Student: Which surface of the target does this nanobody cover? The target is an FCD domain-containing protein from Corynebacterium argentoratense.

Target sequence: MSKIYGLLAAEAAINKTQEDVDLIKSANIRFIEAPTGRSKQIADGEFHQSIFKAAASPALTDAVLFLEKRVSLSAPEHPWGGANVHEDLEARAASDHSRLVELIEKGDANTASNVAERDVLLDLEVIHRARIAAEIRPVKAD

Starting nanobody, numbered sequentially rather than by an antibody scheme: QVQLVESGGGLVQAEGSLRLSCLVSGDVSYIAWMGWYRQAPGKQREFVARITVVGRLRYADSVRGRFTISKDNSKKTLYLQMGSLQPEDTAVYYCRLVAPEDYWGQGTQVTVSS

The predicted pose of the binder on its target:
């Protein structure tokens, strides 16, 4: 999964238009400002979707969206709605997202790929933390 | 070159107050948010407070109501007003700037005597 994200970020850096960059910047602001919970989760997804649009690679986009759905089906409903332990994870995600925006705007495909792979690993850690929190306060799992 | 320089730490008696400052030097094209963390001897670094670019605030439960985070309108000075200080607040306090790169200050020591 992380490698496909990296490829899409690299393609976005190569293929972006200024409109694409503006949309990615806007999505990043929405992620940063979104309250913890469902809103933050939606904003995170919208940020990645804006990069996929800039990548202009439908086959890779379809592949990553398929894998993303399988991971999300195993997660609690609101992965970003965790306890205070999530503050550092939000900070690291905001930094990685902002770094991706900068690298895509500059057209630095190789570094954008590496940061995108790191960002996916961070998303998996957020899901893991949400699972631990749900096990302490059990909710219906899907 | 971006640098974060904390100041305002020191020794204070319990129930006392301190104001920490964090000066951002250098050119940062984008700031997601700024915050304060602290690390007591032998413990992991923990979150204290943060403020986003639009002024949205968050505090750790342990400091809510006693500490106030703010930023200077001139640009990139972050403050932490600490009131009702207790010995448990003794730590090195770090400024963090969340941007395309993740920046940390060197820290300033706060010591609260009983």
């Amino acid at each position: 999964m992380s490698k496909i994200y990296g490829l899409l970020a690299a393609e976005a850096a190569i293929n972006k238009t200024q409109e694409d960059v503006d949309l990615i910047k806007s999505a990043n602001i929405r992620f940063i400002e979104a309250p913890t919970g469902r809103s933050k989760q939606i904003a995170d997804g919208e940020f990645h979707q804006s990069i996929f649009k800039a990548a202009a690679s439908p086959a890779l986009t379809d592949a990553v969206l398929f894998l993303e759905k399988r991971v999300s089906l195993s997660a609690p409903e609101h992965p970003w709605g965790g306890a205070n332990v999530h503050e550092d994870l939000e900070a690291r995600a905001a930094s990685d997202h902002s770094r991706l925006v900068e690298l895509i705007e500059k057209g630095d495909a190789n570094t954008a790929s590496n940061v995108a792979e790191r960002d996916v690993l961070l998303d998996l850690e957020v899901i893991h933390r949400a699972r631990i929190a749900a096990e302490i306060r059990p909710v219906k799992a899907d | 070159q971006v640098q974060l320089v904390e100041s305002g730490g020191g020794l204070v008696q319990a129930e006392g107050s301190l104001r920490l400052s964090c000066l951002v030097s250098g050119d940062v094209s984008y700031i997601a948010w700024m915050g304060w963390y602290r690390q007591a001897p032998g413990k992991q670094r923990e979150f204290v407070a943060r403020i986003t670019v639009v002024g949205r605030l968050r505090y750790a439960d342990s400091v809510r109501g006693r500490f106030t985070i703010s930023k200077d309108n001139s640009k990139k000075t972050l403050y932490l007003q600490m009131g009702s200080l207790q010995p448990e607040d003794t730590a090195v306090y770090y400024c963090r700037l969340v941007a395309p790169e993740d920046y940390w200050g060197q820290g300033t020591q706060v010591t609260v005597s009983s």

Tutor: A mostly helical surface, including the target's Ile32 and Glu33 and a stretch from Glu87 to Glu102. All structures and outcomes here come from computation, not experiment. Each trial alters the incumbent, the best design so far, and its substitutions are kept only if they improve on it.

Student: Does binding get worse or better with Arg50 to Gly plus Asp102 to Glu?

Tutor: Far worse, by prediction, with no reliable pose. The binder's Arg50, in CDR2, forms a salt bridge with target Glu90 that glycine cannot make, while its CDR3 Asp102 only grazes target Ser95. Losing arginine is the likelier cause, though neither substitution is tested alone.

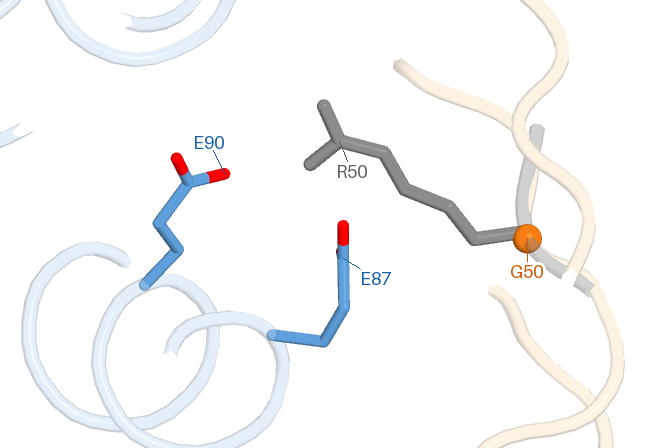
Arg50 to Gly, laid onto the earlier pose near target Glu87 and Glu90, with the old side chain gray, the new orange and the target's residues blue. Throughout, dashed lines are the polar contacts of just the one model drawn; a bond that most other predictions lack is treated as absent in the text.

Student: What happens to binding if we go with Arg96 to Lys and Ala99 to Pro?

Tutor: It is predicted to get much weaker. In CDR3, Arg96 pairs with target Asp88, and the backbone of Ala99 hydrogen-bonds to target Ser95. Lysine has less reach, and proline constrains the backbone and lacks an amide hydrogen. Either might explain why the variant cannot be placed with confidence.

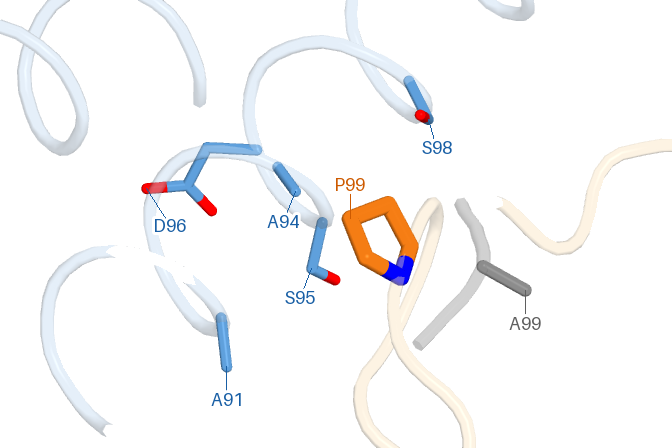
Ala99 to Pro, overlaid on the earlier pose beside target Ala94, Ser95 and Ser98.

Student: Compare Tyr30 to Leu plus Trp33 to Ile with the incumbent: which binds more tightly?

Tutor: The incumbent, by a wide predicted margin. Both CDR1 aromatics rest against target Ile32, with Tyr30 also meeting target Ser98, and Trp33 covering target Glu90, Ala91 and Ala94. The variant has no convincing pose, suggesting that smaller hydrophobic side chains cannot replace at least one of these rings.

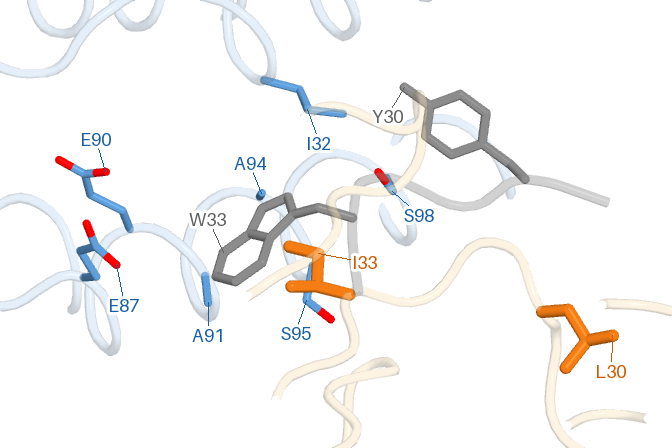
Tyr30 to Leu and Trp33 to Ile, with target Ile32, Glu90, Ala91, Ala94 and Ser98.

Student: Predict the consequence of Ala32 to Val and Pro100 to Ser for target engagement.

Tutor: Probably no change in modelled engagement. In CDR1, Val32 keeps alanine's contact with target Ile32 and adds target Ala94. In CDR3, Ser100 lies against target Ser98 and Arg99 as proline does, and hydrogen-bonds to target Glu102 instead of packing there. The binder's Tyr30 leaves target Ile32 for Val101 and Glu102, gaining a backbone hydrogen bond to Ser98. Added contacts need not mean a better design.

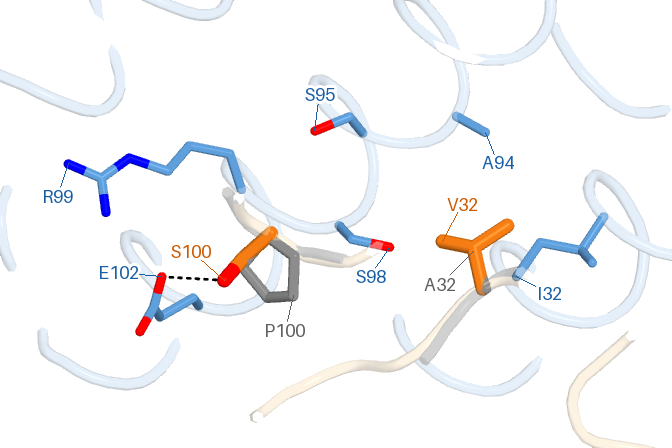
Ala32 to Val and Pro100 to Ser, with target Ile32, Ala94, Arg99 and Glu102.

Student: Does Glu101 to Gln improve this binder's affinity?

Tutor: Yes, predicted affinity improves greatly, and this becomes the incumbent. The CDR3 glutamate only brushes target Ser95 and Arg99, and glutamine brushes just Ser95. The binder's Tyr30 trades packing against target Ile32 and Ser98 for Val101, Glu102 and a backbone hydrogen bond to Ser98. A similar shift brings no gain in the previous trial, so contacts alone don't explain this. Removing a negative charge may suit such an acidic surface.

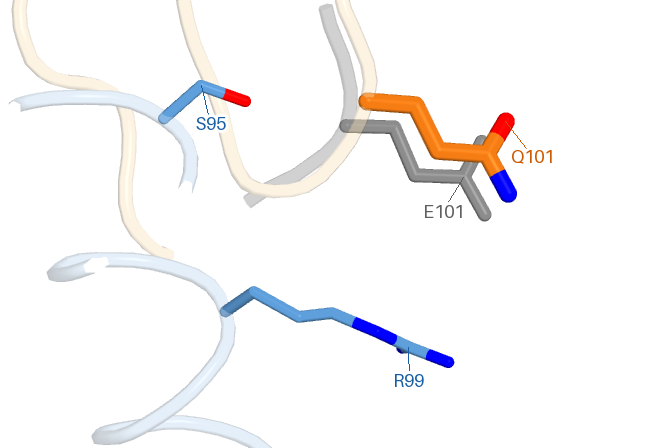
Glu101 to Gln, with target Ser95 and Arg99.

Student: Is binding worse or better with Tyr30 to His and Trp33 to Asp?

Tutor: Much worse, the prediction says, and no dependable pose emerges. The incumbent's Tyr30 has those new contacts plus a hydrogen bond to target Glu105, which histidine may not reach. Aspartate would replace Trp33's broad ring with a negative charge near target Glu90. Either could hurt.

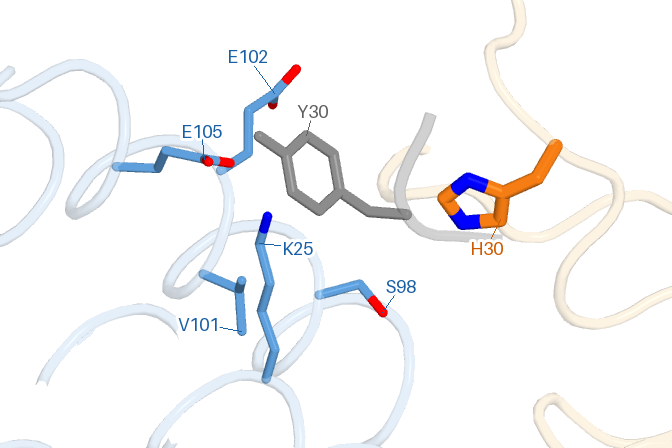
Tyr30 to His, laid onto the earlier pose near target Ser98, Val101, Glu102 and Glu105.

Student: What happens with Trp33 to Arg and Val53 to Arg?

Tutor: Computed binding gets far weaker, leaving the pose uncertain. Arginine might seem suited to target Glu90, but it probably covers target Ala91 and Ala94 less well than tryptophan. Val53, in CDR2, only skims target Ile29 and Glu33, and a long side chain may not fit there. Adding positive charge is evidently no general recipe.

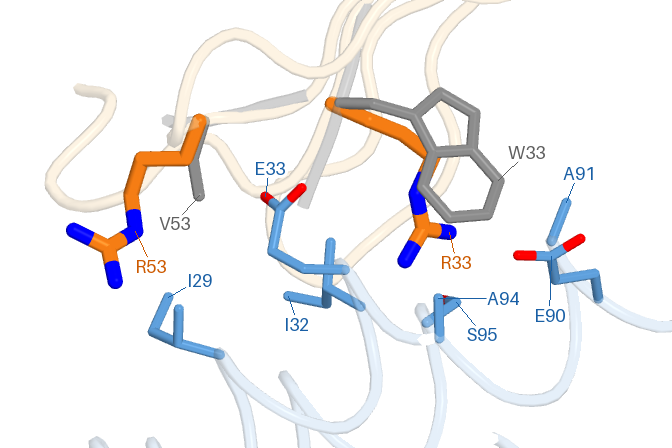
Trp33 to Arg and Val53 to Arg, overlaid on the earlier pose with target Ile29, Glu33, Glu90 and Ala94.

Student: Which binds more tightly, the incumbent or a variant with Ser29 to Pro and Tyr30 to Asn?

Tutor: The incumbent is expected to. In CDR1, Ser29 has no steady contact, and proline hardly reaches target Glu102. Asn30 only grazes target Ser98 and Glu102, giving up tyrosine's packing and hydrogen bonds. That loss plausibly explains the drop, although proline could also distort the loop.

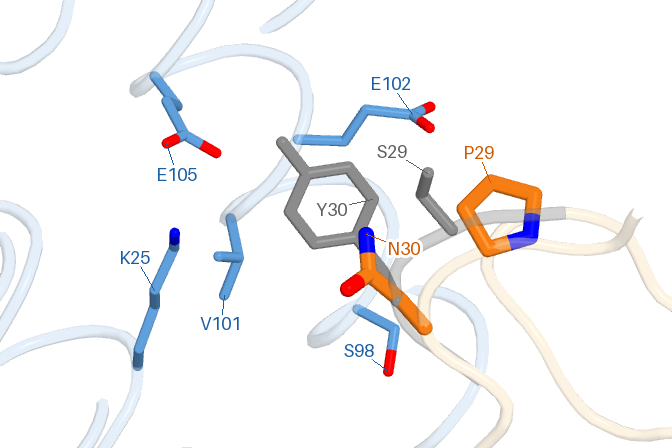
Ser29 to Pro and Tyr30 to Asn, with target Ser98, Val101, Glu102 and Glu105.

Student: What do you predict for engagement with Val54 to Arg and Pro100 to Ser?

Tutor: Stronger engagement is predicted, so both enter the incumbent. In CDR2, Arg54 keeps valine's packing against target Glu33, adds a backbone hydrogen bond to it, and reaches target Ile29. A long, positive side chain plausibly suits this mix of hydrophobic and acidic neighbours. Ser100 hydrogen-bonds to target Glu102 but loses proline's backbone bond to target Ser95, and the binder's Tyr30 gains packing against target Lys25 and Ser98. This trial alone cannot divide the credit.

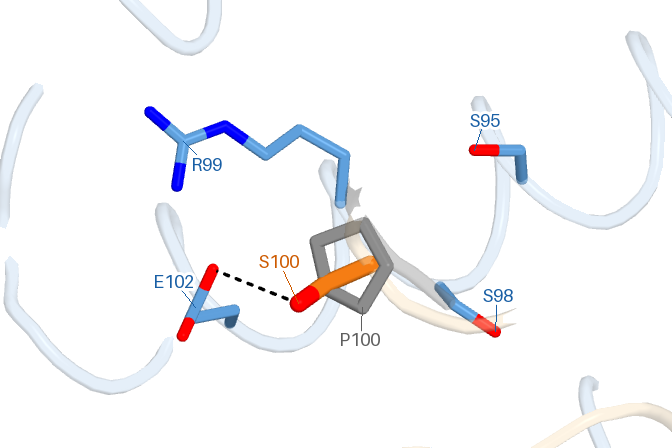
Pro100 to Ser, with target Ser95, Ser98, Arg99 and Glu102.

Student: Does Arg56 to Gly improve affinity?

Tutor: No, predicted affinity is steady. This CDR2 position loses its hydrogen bond to the backbone of target Glu33. The binder's Tyr30 also leaves target Lys25, and its Arg50 loses the salt bridge to target Glu90. These contacts appear dispensable here, so that bridge alone may not explain the first trial.

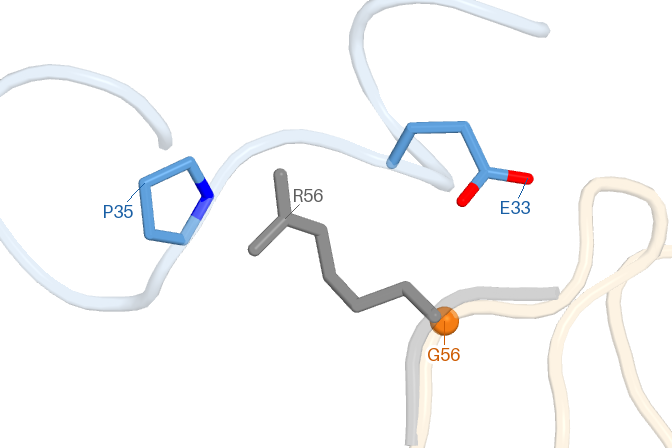
Arg56 to Gly, with target Glu33 and Pro35.

Student: Does binding get worse or better with Ser100 to Pro?

Tutor: Most likely neither, as modelled, so serine stays. Proline regains the backbone bond to target Ser95 and gives up the hydrogen bond to target Glu102, while the binder's Tyr30 loses packing against target Lys25 and Ser98. Since this reversal leaves Arg54 in place, it points to arginine as the source of the earlier joint gain.

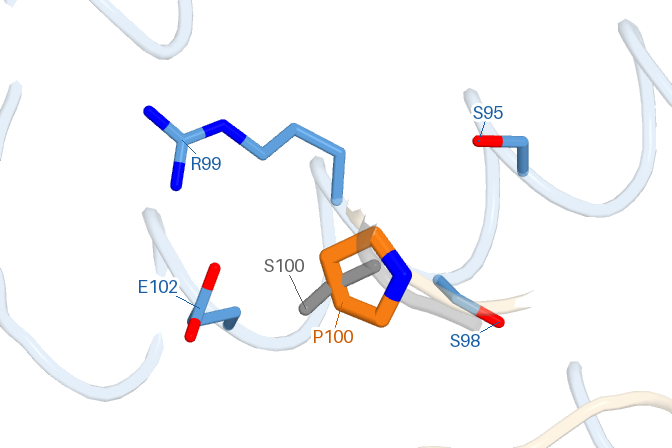
Ser100 to Pro, with target Ser95, Ser98, Arg99 and Glu102.

Student: What happens if we go with Arg54 to Pro and Ala99 to Tyr?

Tutor: Predicted binding weakens sharply, without a trustworthy pose. Proline would remove Arg54's reach to target Ile29 and perhaps its backbone bond to target Glu33. Tyrosine may be too bulky where Ala99 approaches target Ser95. The two effects cannot be separated.

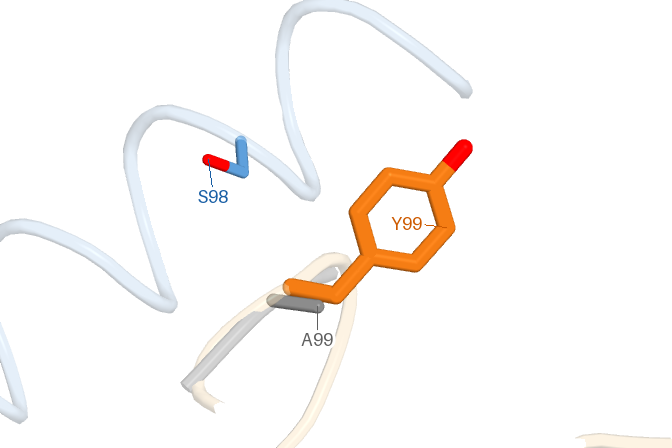
Ala99 to Tyr, with target Ser98.

Student: Compare Ser100 to Ala plus Gln101 to Gly with the incumbent: which binds more tightly?

Tutor: The variant, by prediction, and it becomes the incumbent. Ala100 sits against target Arg99 and Glu102, without serine's hydrogen bond or its contact with target Ser98. The binder's Ser29 now hydrogen-bonds to that glutamate instead. Gly101, like glutamine, scarcely meets target Ser95. Smaller side chains may let the loops settle better, but neither substitution is isolated.

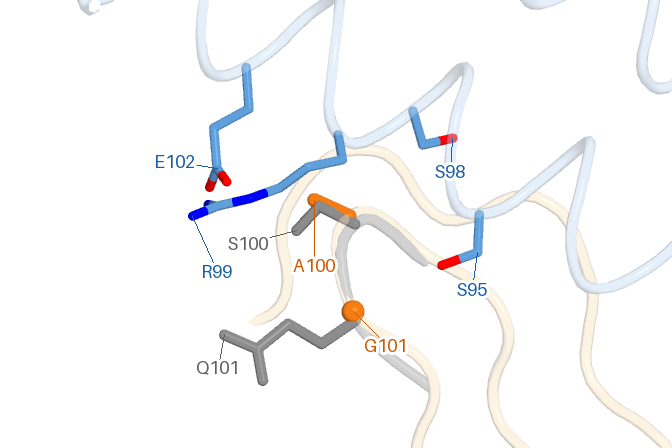
Ser100 to Ala and Gln101 to Gly, with target Ser95, Arg99 and Glu102.

Student: Predict the consequence of Arg56 to Lys for engagement.

Tutor: Probably no change in computed engagement, so arginine stays. Lysine makes the same hydrogen bond to the backbone of target Glu33. With glycine also tolerated, this position seems undemanding.

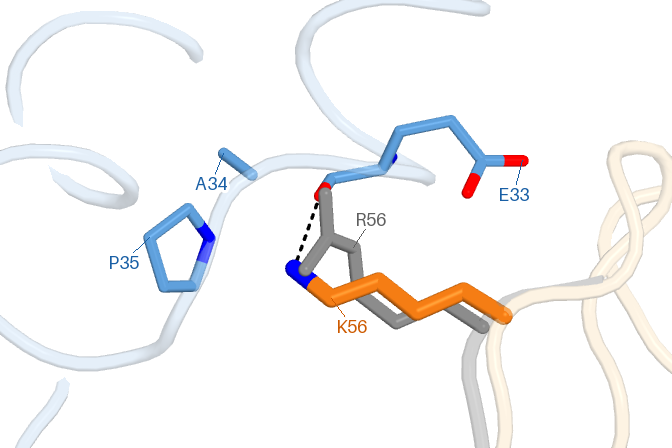
Arg56 to Lys, with target Glu33, Ala34 and Pro35.

Student: Does affinity improve with Arg96 to Lys and Ala99 to Tyr?

Tutor: No, predicted affinity drops steeply, and no credible pose remains. The salt bridge to target Asp88 and the backbone bond to target Ser95 are again at stake, perhaps through shorter reach and crowding. Each substitution also appears in another failed pair, but never alone.

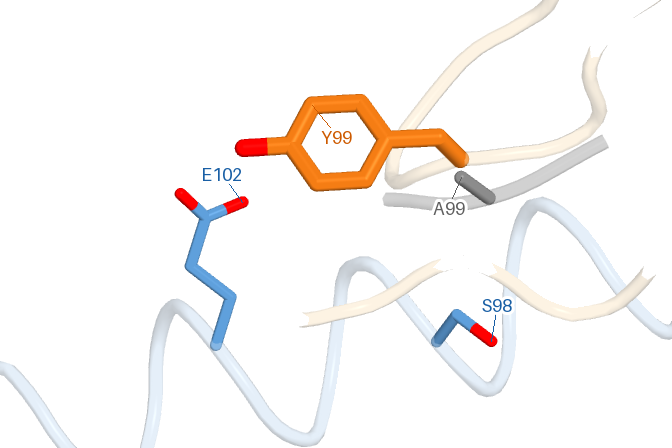
Ala99 to Tyr, with target Ser98 and Glu102.

Student: Which design is best overall?

Tutor: The one carrying Val54 to Arg, Pro100 to Ala and Glu101 to Gly relative to the start. Its predicted binding is far better, and its interface is confidently modelled.

Final sequence: QVQLVESGGGLVQAEGSLRLSCLVSGDVSYIAWMGWYRQAPGKQREFVARITVRGRLRYADSVRGRFTISKDNSKKTLYLQMGSLQPEDTAVYYCRLVAAGDYWGQGTQVTVSS

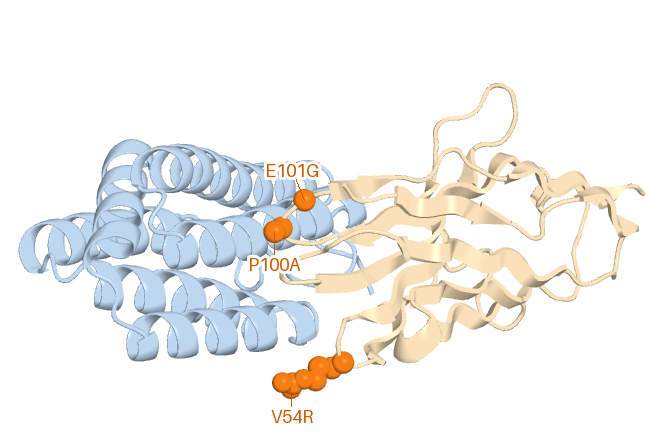
The final complex, with the target pale blue, the binder pale orange and side chains that differ from the start as orange spheres.

Student: So what does this target want from a binder?

Tutor: The predictions favor aromatics in CDR1: Tyr30 against target Ser98, Val101 and Glu102, and Trp33 over target Glu90, Ala91 and Ala94. They favor arginine at binder position 54, beside target Ile29 and Glu33, and the best design retains Arg50, Arg58 and Arg96 facing the target's acidic Glu87, Asp88 and Glu90. In CDR3, they favor small, uncharged residues at 99 to 101, with Ala99's backbone bonded to target Ser95.

They argue against glutamate at binder position 101. On evidence from paired substitutions only, they also discourage replacing the CDR1 aromatics, shortening Arg50 or Arg96, and putting proline or a bulky ring at position 99.